# A nanobody against a helical surface of DGCR6

The target is protein DGCR6 from Amniota, and the sequence used may represent one domain of it.

Target sequence: MERFGGAGYEVAAAELSRQQERHYRLLSELQELVKALPSSCQQRLSYTTLSDLALALLDGTVFEIVQGLLEIQHLTEKNLYSQRLKLHSEHRGLKQELFHRHKEAQQCCRPHNLPLLRAAQQREMEAVEQRIREEQRMMDEKIVLELDQKVIDQQSTLEKAGVSGFYITTNPQELTLQMNLLELIRKLQQKESESEKAFS

The site is almost entirely helical, with nonpolar patches bordered by charged and polar side chains. The binder is a nanobody (VHH) that meets it with all three variable loops, CDR1, CDR2 and CDR3.

Starting binder: QVQLQESGGGLVQPGGSLRLSCAASGSDIIFLMLGWYRQVPGKERELVATITRSGTTNFADSARGRFTISRGNAKNTVYLQMNNLKPEDTAVYYCWSLDLSRLEPDTWGQGTQVTVSS

Predicted structure:
């Protein structure tokens, strides 16, 4: 059987027409959303790029992938930031305790011993501050490595899903464009949801 | 939402130096890529310098060797040190940030005027 029967042909033609209408609608909506972007971004988003993006969005799974990836990125950042805040809070407590200890010792110190006490206290404070700086530096390095890896995972996932405009890069202009594309996809998903409710 | 406030612009003679500062609020800059763009009236904004979250820098050819970009994470501030300034460096300089975890990824400051003339 090389050809569809009459009823089968009509069903296949109707489905193709619905997909063509959806592709055109998505492309039109993307073109409208692009107008709100900076002109430098608009210049980098060709008609072909937007058409390919609209094609990738037809089956709907890309919308769910994008939402999931953005949630993972957000939750990862929130968790790492919480760890950073806890460390900084512990460091503030350590410095406050040291300050109070130093003040109490100064009040109990004989005046002729005060210069030696202050010199020892200064050395102790400098040592604590050096430890604090190193611990904070190590925390920030961990955070940056984890966040940069999540961006790479996001780019790779979208590239493998066939979403136009995504590939592994660290170039700031390309990253800006990719993030604006994600925003467009999210805004388009919201418009699609509102349109379906209104039409229903 | 991050907010960016530039300062440090002004009038300077050719060969002089200026240091621009951009204070961020609403987010910690450790999470952001940061940079500086500039705009001459009638032209598009152009990249001057960027710095990644890990500290890797990139410069436009016109700025390379004369400008330095740095992060003051403790002060939540990014800096642009501009040396050996030329009349063609006259522009409005904009602080820029890129937040890779948010729907509106880039943010701009309001700009600070740099004028290089004798």
């Amino acid at each position: 059987m090389e050809r569809f029967g009459g009823a089968g042909y009509e069903v296949a033609a109707a489905e193709l027409s619905r997909q063509q209408e959806r592709h055109y609608r998505l492309l039109s909506e993307l073109q409208e959303l692009v107008k709100a972007l900076p002109s430098s971004c608009q210049q980098r988003l060709s008609y072909t790029t937007l058409s390919d993006l609209a094609l990738a969005l037809l089956d709907g799974t890309v919308f769910e992938i994008v939402q999931g990836l953005l949630e993972i990125q957000h939750l990862t950042e929130k968790n790492l930031y919480s760890q950073r805040l806890k460390l900084h809070s512990e460091h503030r407590g350590l410095k406050q305790e040291l300050f109070h200890r130093h003040k109490e010792a100064q009040q109990c110190c004989r005046p002729h011993n005060l210069p030696l006490l202050r010199a020892a206290q200064q050395r102790e404070m400098e040592a604590v501050e050096q430890r604090i700086r190193e611990e904070q530096r190590m925390m920030d390095e961990k955070i940056v490595l984890e966040l940069d890896q999540k961006v790479i995972d996001q780019q790779s996932t979208l590239e493998k899903a066939g979403v136009s405009g995504f590939y592994i890069t660290t170039n700031p202009q390309e990253l800006t464009l990719q993030m604006n594309l994600l925003e467009l996809i999210r805004k388009l998903q919201q418009k699609e949801s509102e349109s379906e409710k209104a039409f229903s | 939402q991050v907010q960016l406030q530039e300062s440090g612009g002004g009038l300077v003679q050719p060969g002089g130096s200026l240091r621009l500062s951009c204070a961020a609020s609403g987010s910690d800059i450790i999470f952001l890529m940061l940079g500086w763009y500039r705009q001459v009236p009638g032209k598009e904004r152009e990249l001057v310098a960027t710095i990644t979250r890990s500290g890797t820098t990139n410069f436009a050819d016109s700025a390379r060797g004369r400008f330095t970009i740095s992060r003051g994470n403790a002060k939540n501030t990014v800096y642009l040190q501009m040396n050996n300034l030329k009349p063609e460096d006259t522009a409005v300089y904009y602080c820029w940030s890129l937040d890779l975890s948010r729907l509106e990824p880039d943010t701009w400051g309001q700009g600070t005027q740099v004028t290089v003339s004798s």

Residues are numbered sequentially along each chain, without an antibody scheme. At the start, CDR1 lies against target Y81, R84, I143 and L147, CDR2 reaches target V144 and D148, and CDR3 covers target V151, L175 and M179.

All structures and outcomes are computational predictions, with no experimental confirmation. Each trial mutates the binder and is compared with the parent sequence, the best design up to that point.

## CDR1, CDR2 and the surface around target V144

Trial 1 mutates S to D at position 54 in CDR2, where the serine only grazes target V144. The calculation strongly disfavors the change. No reliable complex is predicted, but repulsion between the new carboxylate and nearby target D148 is a plausible cause.

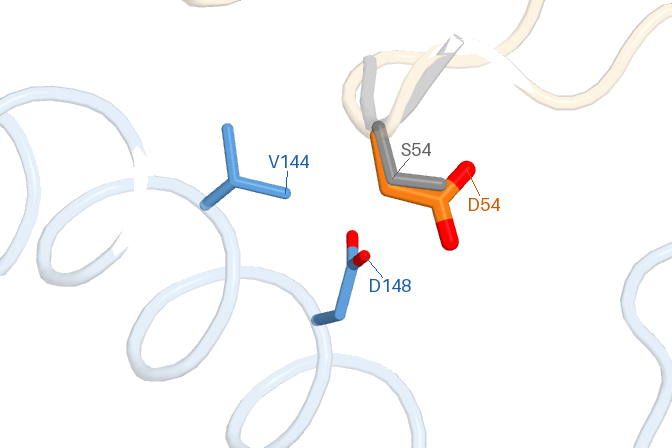
S to D at position 54, overlaid on the parent pose, with the old side chain gray, the new one orange, and target V144 and D148 blue. In every panel, a dashed line is a polar contact in that particular model; a bond that most other predictions lack is treated as absent in the text.

Trial 2 combines I to L at position 30 in CDR1 with L to I at position 103 in CDR3. Binder I30 rests against target R84, D140 and I143, and binder L103 against target L70, E183 and R186. The pair ranks better and becomes the parent sequence. L30 adds target V144, whereas I103 keeps only target R186. Binder F31 and S101 also gain packing, while binder L98 loses target T176. Fuller coverage of the nonpolar I143 and V144 patch on the target may explain the gain, though this trial cannot separate the mutations.

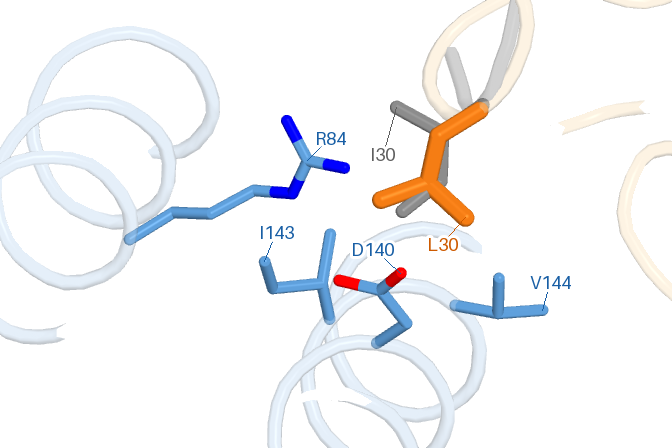
I to L at position 30, beside target R84, D140, I143 and V144.

Trial 3 changes L back to I at position 30, where leucine touches target R84, D140, I143 and V144. Predicted affinity decreases, so leucine stays. The V144 contact disappears, and binder S101 loses target Q73, although binder L98 regains target T176. With position 30 now isolated, the likely explanation is that leucine, branching farther from the backbone, fits this patch better than its isomer.

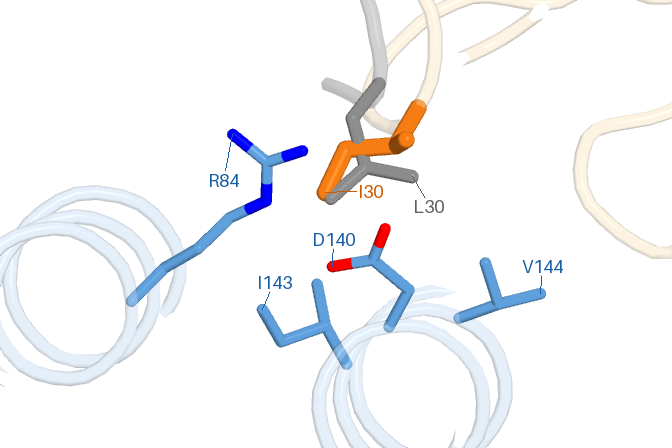
L to I at position 30, beside target R84, D140, I143 and V144.

## The central patch and the neighboring loops

Trial 4 introduces L to Y at position 100 and S to P at position 101, both in CDR3. The leucine contacts target V151 and M179, and the serine touches target Q73 and hydrogen-bonds to target E77. The modelled interaction gets much weaker. Y100 adds target L175 and a hydrogen bond to target Q178, but P101 loses the bond to E77. That loss, the bulk of tyrosine or the backbone constraint of proline could each be responsible.

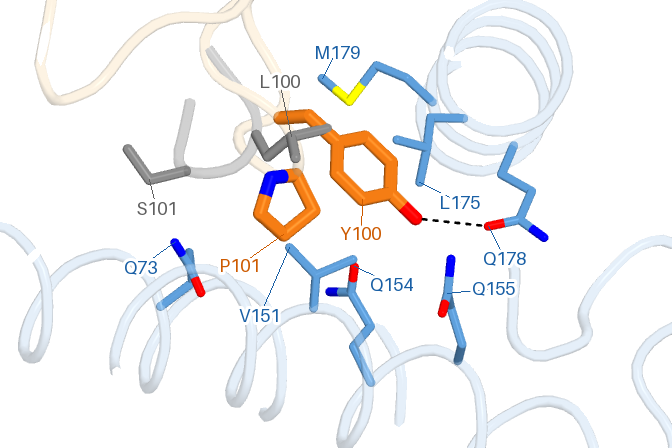
L to Y at position 100 and S to P at position 101, with target Q73, V151, Q178 and M179.

Trial 5 pairs R to K at position 53 in CDR2 with L to M at position 100. The arginine lies across target V144 and L147 and forms a salt bridge with target D148, while the leucine meets target V151 and M179. The variant ranks far worse and has no dependable placement. Lysine keeps the charge but may lack the reach and bonding geometry of arginine, although methionine could also contribute.

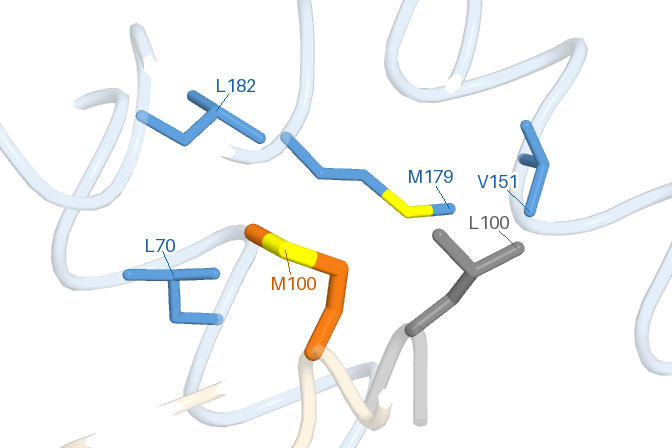
L to M at position 100, with target L70, V151, M179 and L182.

Trial 6 makes L to N at position 30, on the patch around target I143, and S to G at position 54, at the fringe of target V144 and D148. Predicted affinity decreases sharply, and the binding geometry becomes uncertain. A polar amide may suit the patch poorly, or glycine may loosen CDR2.

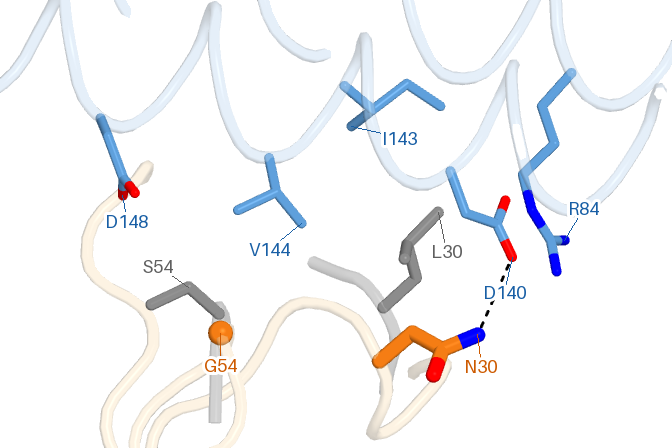
L to N at position 30 and S to G at position 54, with target R84, I143, V144 and D148.

Trial 7 mutates L to W at position 100, next to target V151 and M179. This is strongly disfavored by the calculation. Tryptophan retains those partners, adds target Q73, Q178 and L182, and hydrogen-bonds to target Q154. The contacts do not explain the result, though accommodating the large ring may strain the loop.

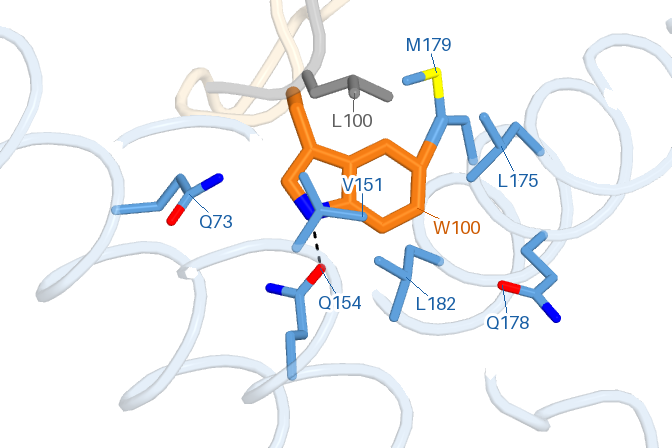
L to W at position 100, with target Q73, V151, Q154, Q178 and M179.

Trial 8 alters CDR2 with R to V at position 53 and N to S at position 58. The arginine pairs with target D148, and the asparagine touches target P172 and hydrogen-bonds to target Q173. The design ranks far worse, with no trustworthy docked structure. Valine cannot form the salt bridge, and serine may be too short for the hydrogen bond, so either could matter.

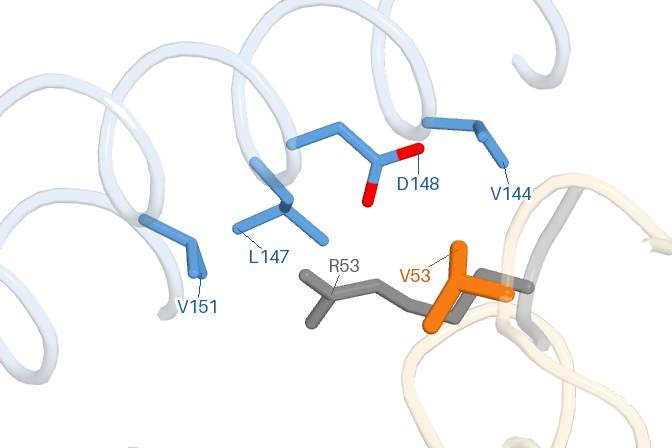
R to V at position 53, overlaid on the parent pose, with target V144, L147, D148 and V151.

Trial 9 combines L to P at position 100 with P to T at position 105. Both original CDR3 residues touch target M179, and the leucine also meets target V151. The modelled interaction gets stronger, and both mutations enter the parent sequence. P100 only brushes the target, and T105 makes no consistent contact. Binder S101 switches its hydrogen bond from target E77 to Q73, and binder I103 gains target L70 and L182. The benefit may therefore come from a reshaped loop, with neither mutation separately credited.

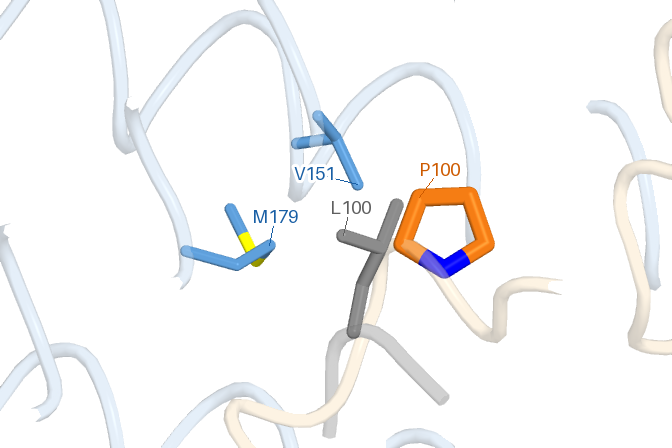
L to P at position 100, with target V151 and M179.

Trial 10 changes S to A at position 101, whose serine hydrogen-bonds to target Q73. Predicted affinity decreases greatly. Alanine sits against target Q73 and E77 without that bond, suggesting that these polar neighbors are better served by a hydroxyl group.

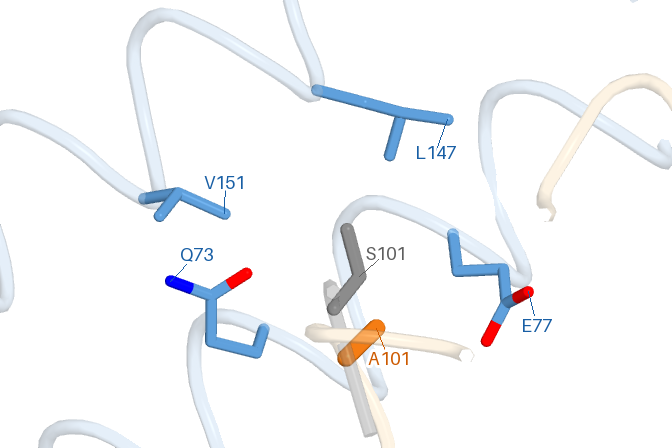
S to A at position 101, with target Q73, E77, L147 and V151.

## The loops around target L147 and V151

Trial 11 mutates R to L at position 53, where arginine contacts target V144, L147 and D148. The calculation strongly disfavors it and yields no reliable arrangement. Leucine offers nonpolar surface but no partner for the D148 carboxylate. Since the lysine and valine variants also fare poorly, albeit with other mutations, arginine probably contributes through both shape and charge.

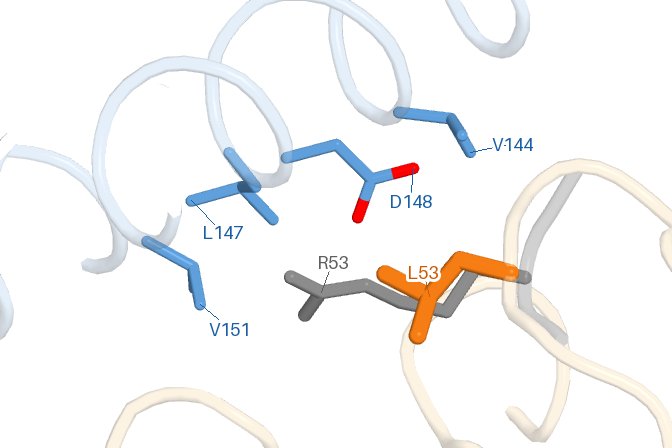
R to L at position 53, overlaid on the parent pose, with target V144, L147 and D148.

Trial 12 makes M to A at position 33 in CDR1 and P to L at position 100. The methionine covers target P172 and L175, while the proline skims target V151 and M179. The result ranks far worse. L100 engages target V151, L175 and M179, but A33 has no stable contact, and binder S101 loses its bond to target Q73. A gap left by methionine, a shift in CDR3, or both may account for this.

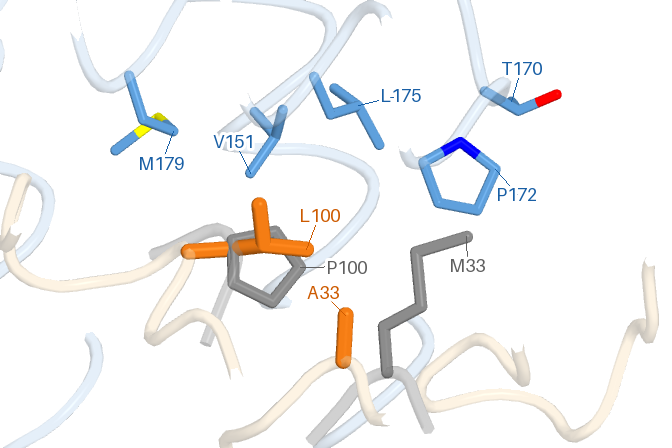
M to A at position 33 and P to L at position 100, with target V151, P172, L175 and M179.

Trial 13 changes F to Y at position 31 in CDR1, where the ring lies among target E77, Y81 and L147. The modelled interaction gets much weaker, and the binder cannot be placed with confidence. The added hydroxyl may lack either room or a suitable bonding partner.

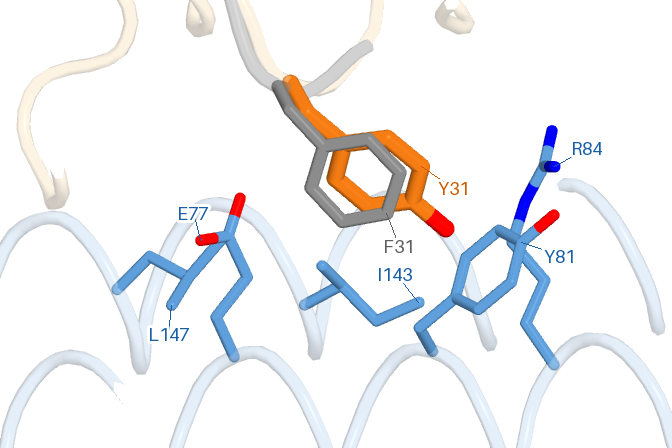
F to Y at position 31, overlaid on the parent pose, with target E77, Y81 and L147.

Trial 14 joins L to F at position 30 with S to M at position 54. The leucine contacts target R84, D140, I143 and V144, and the serine lightly meets target V144 and D148. Predicted affinity decreases steeply. F30 keeps the same partners and M54 settles against target V144, while binder M33 loses target L175. These modest contact changes hardly explain the drop, although the added bulk may displace the binder.

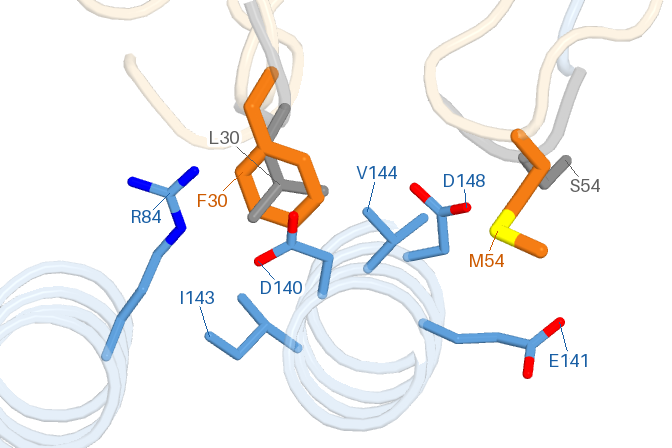
L to F at position 30 and S to M at position 54, with target R84, D140, I143 and V144.

Trial 15 mutates P to E at position 100, in marginal contact with target V151 and M179. The variant is strongly disfavored, and its position on the target is unresolved. A carboxylate probably pays a high price for shedding water beside this nonpolar surface.

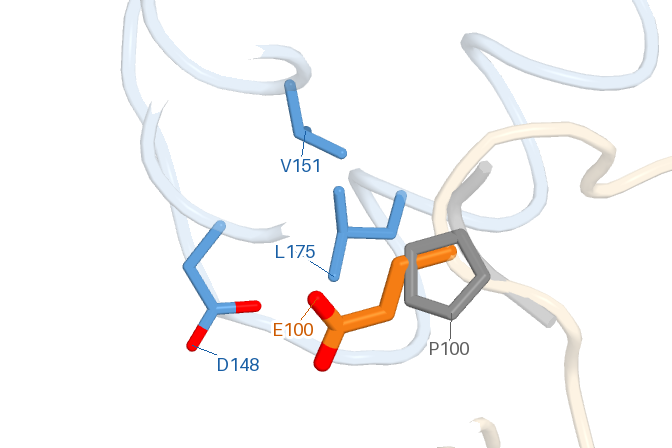
P to E at position 100, overlaid on the parent pose, with target D148, V151 and L175.

## The CDR3 footprint and the charged rim

Trial 16 changes I to F at position 103, where isoleucine touches target L70, L182, E183 and R186. The calculation favors this mutation, and it joins the parent sequence. F103 keeps L70 and L182, extends to target V66, L69 and Q154, and makes a backbone hydrogen bond with R186. Binder T105 now hydrogen-bonds to target N180 and E183, and binder L98 gains target M179. The ring likely fills a broader hydrophobic patch and helps seat the rest of CDR3.

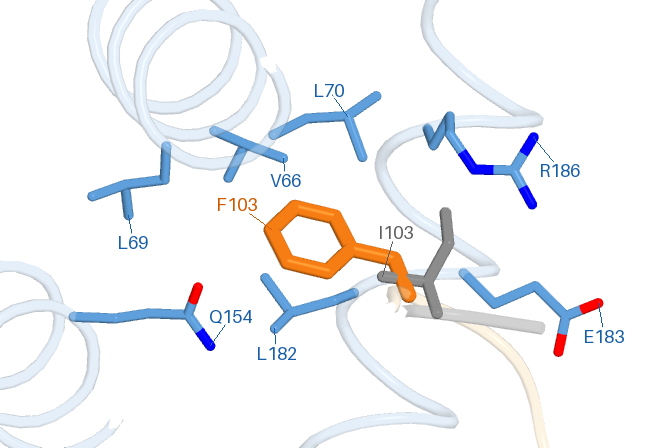
I to F at position 103, with target V66, L69, L70, Q154, L182 and R186.

Trial 17 introduces P to W at position 100, where proline just reaches target V151, Q154 and M179. It ranks far worse. Tryptophan contacts target V151, L175 and M179 and hydrogen-bonds to target Q154. Despite new hydrogen bonds elsewhere, binder W96 and L98 lose target P172 and L175, respectively, and binder R102 loses its salt bridge with target E77. Bulk here seems to disturb the surrounding loop.

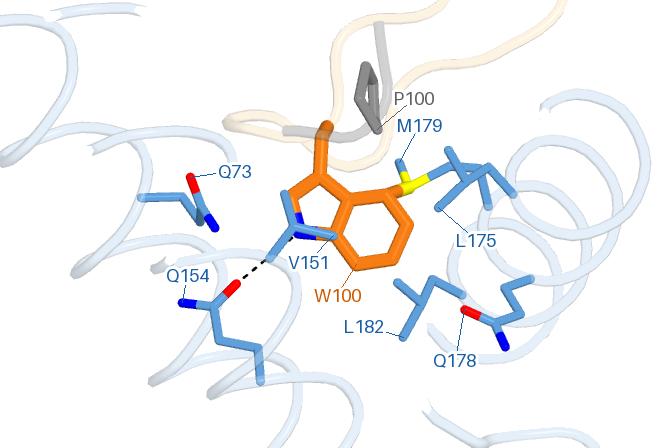
P to W at position 100, with target V151, Q154, L175 and M179.

Trial 18 combines D to Y at position 28 in CDR1 with L to D at position 98 in CDR3. The original aspartate forms a salt bridge with target R84, and the leucine rests on target L175, T176 and M179. The modelled interaction gets far weaker, leaving no credible pose. Removing an ion pair and placing a charge on a largely nonpolar patch are both plausible causes.

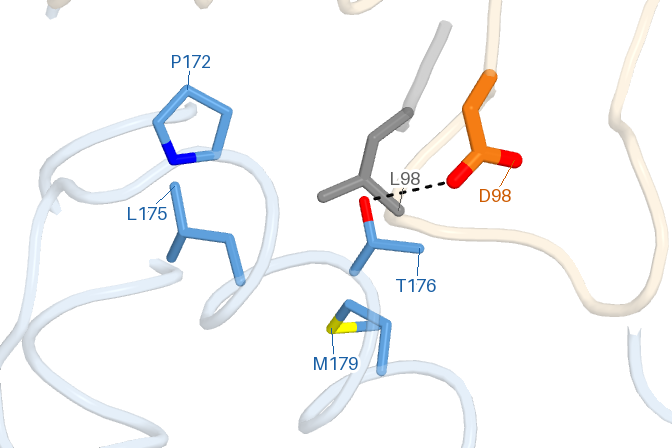
L to D at position 98, with target P172, L175, T176 and M179.

## The whole interface

The best design is the one from trial 16. It carries L30, P100, F103 and T105, ranks far better than the starting binder, and has a confidently predicted interface.

Final binder: QVQLQESGGGLVQPGGSLRLSCAASGSDILFLMLGWYRQVPGKERELVATITRSGTTNFADSARGRFTISRGNAKNTVYLQMNNLKPEDTAVYYCWSLDPSRFETDTWGQGTQVTVSS

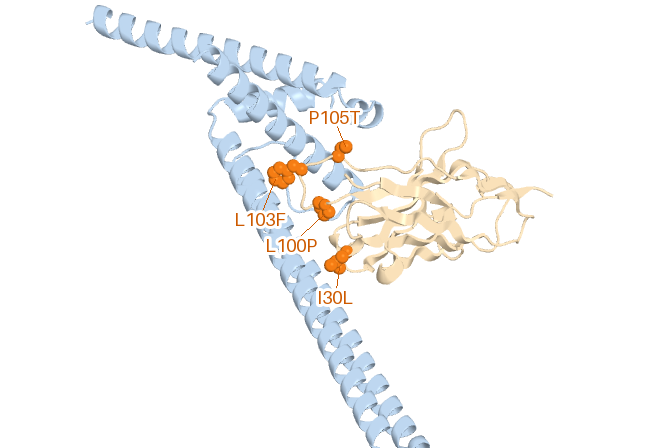
The final complex, with the target pale blue, the binder pale orange, and side chains that differ from the start as orange spheres.

The predictions favor a binder with closely fitted hydrophobic side chains. The clearest preferences are leucine at position 30 for target I143 and V144, phenylalanine at 31 for target Y81 and L147, and phenylalanine at 103 for target V66, L69, L70 and L182. Binder M33, W96 and L98 cover the patch formed by target P172, L175 and M179, although no trial isolates their contributions.

Around these patches, the predictions favor arginine at binder position 53, opposite target D148, and serine over alanine at 101. Binder D28 and R102 supply further modelled salt bridges, to target R84 and E77. Proline at 100 and threonine at 105 are favored as a pair, probably for the shape they give CDR3.

The predictions argue against large aromatic or acidic residues at binder position 100, aspartate at 54, tyrosine at 31 and replacement of R53. Extra contacts alone are a poor guide on this target: a larger ring is favored at position 103, yet strongly disfavored at position 100 of the same loop.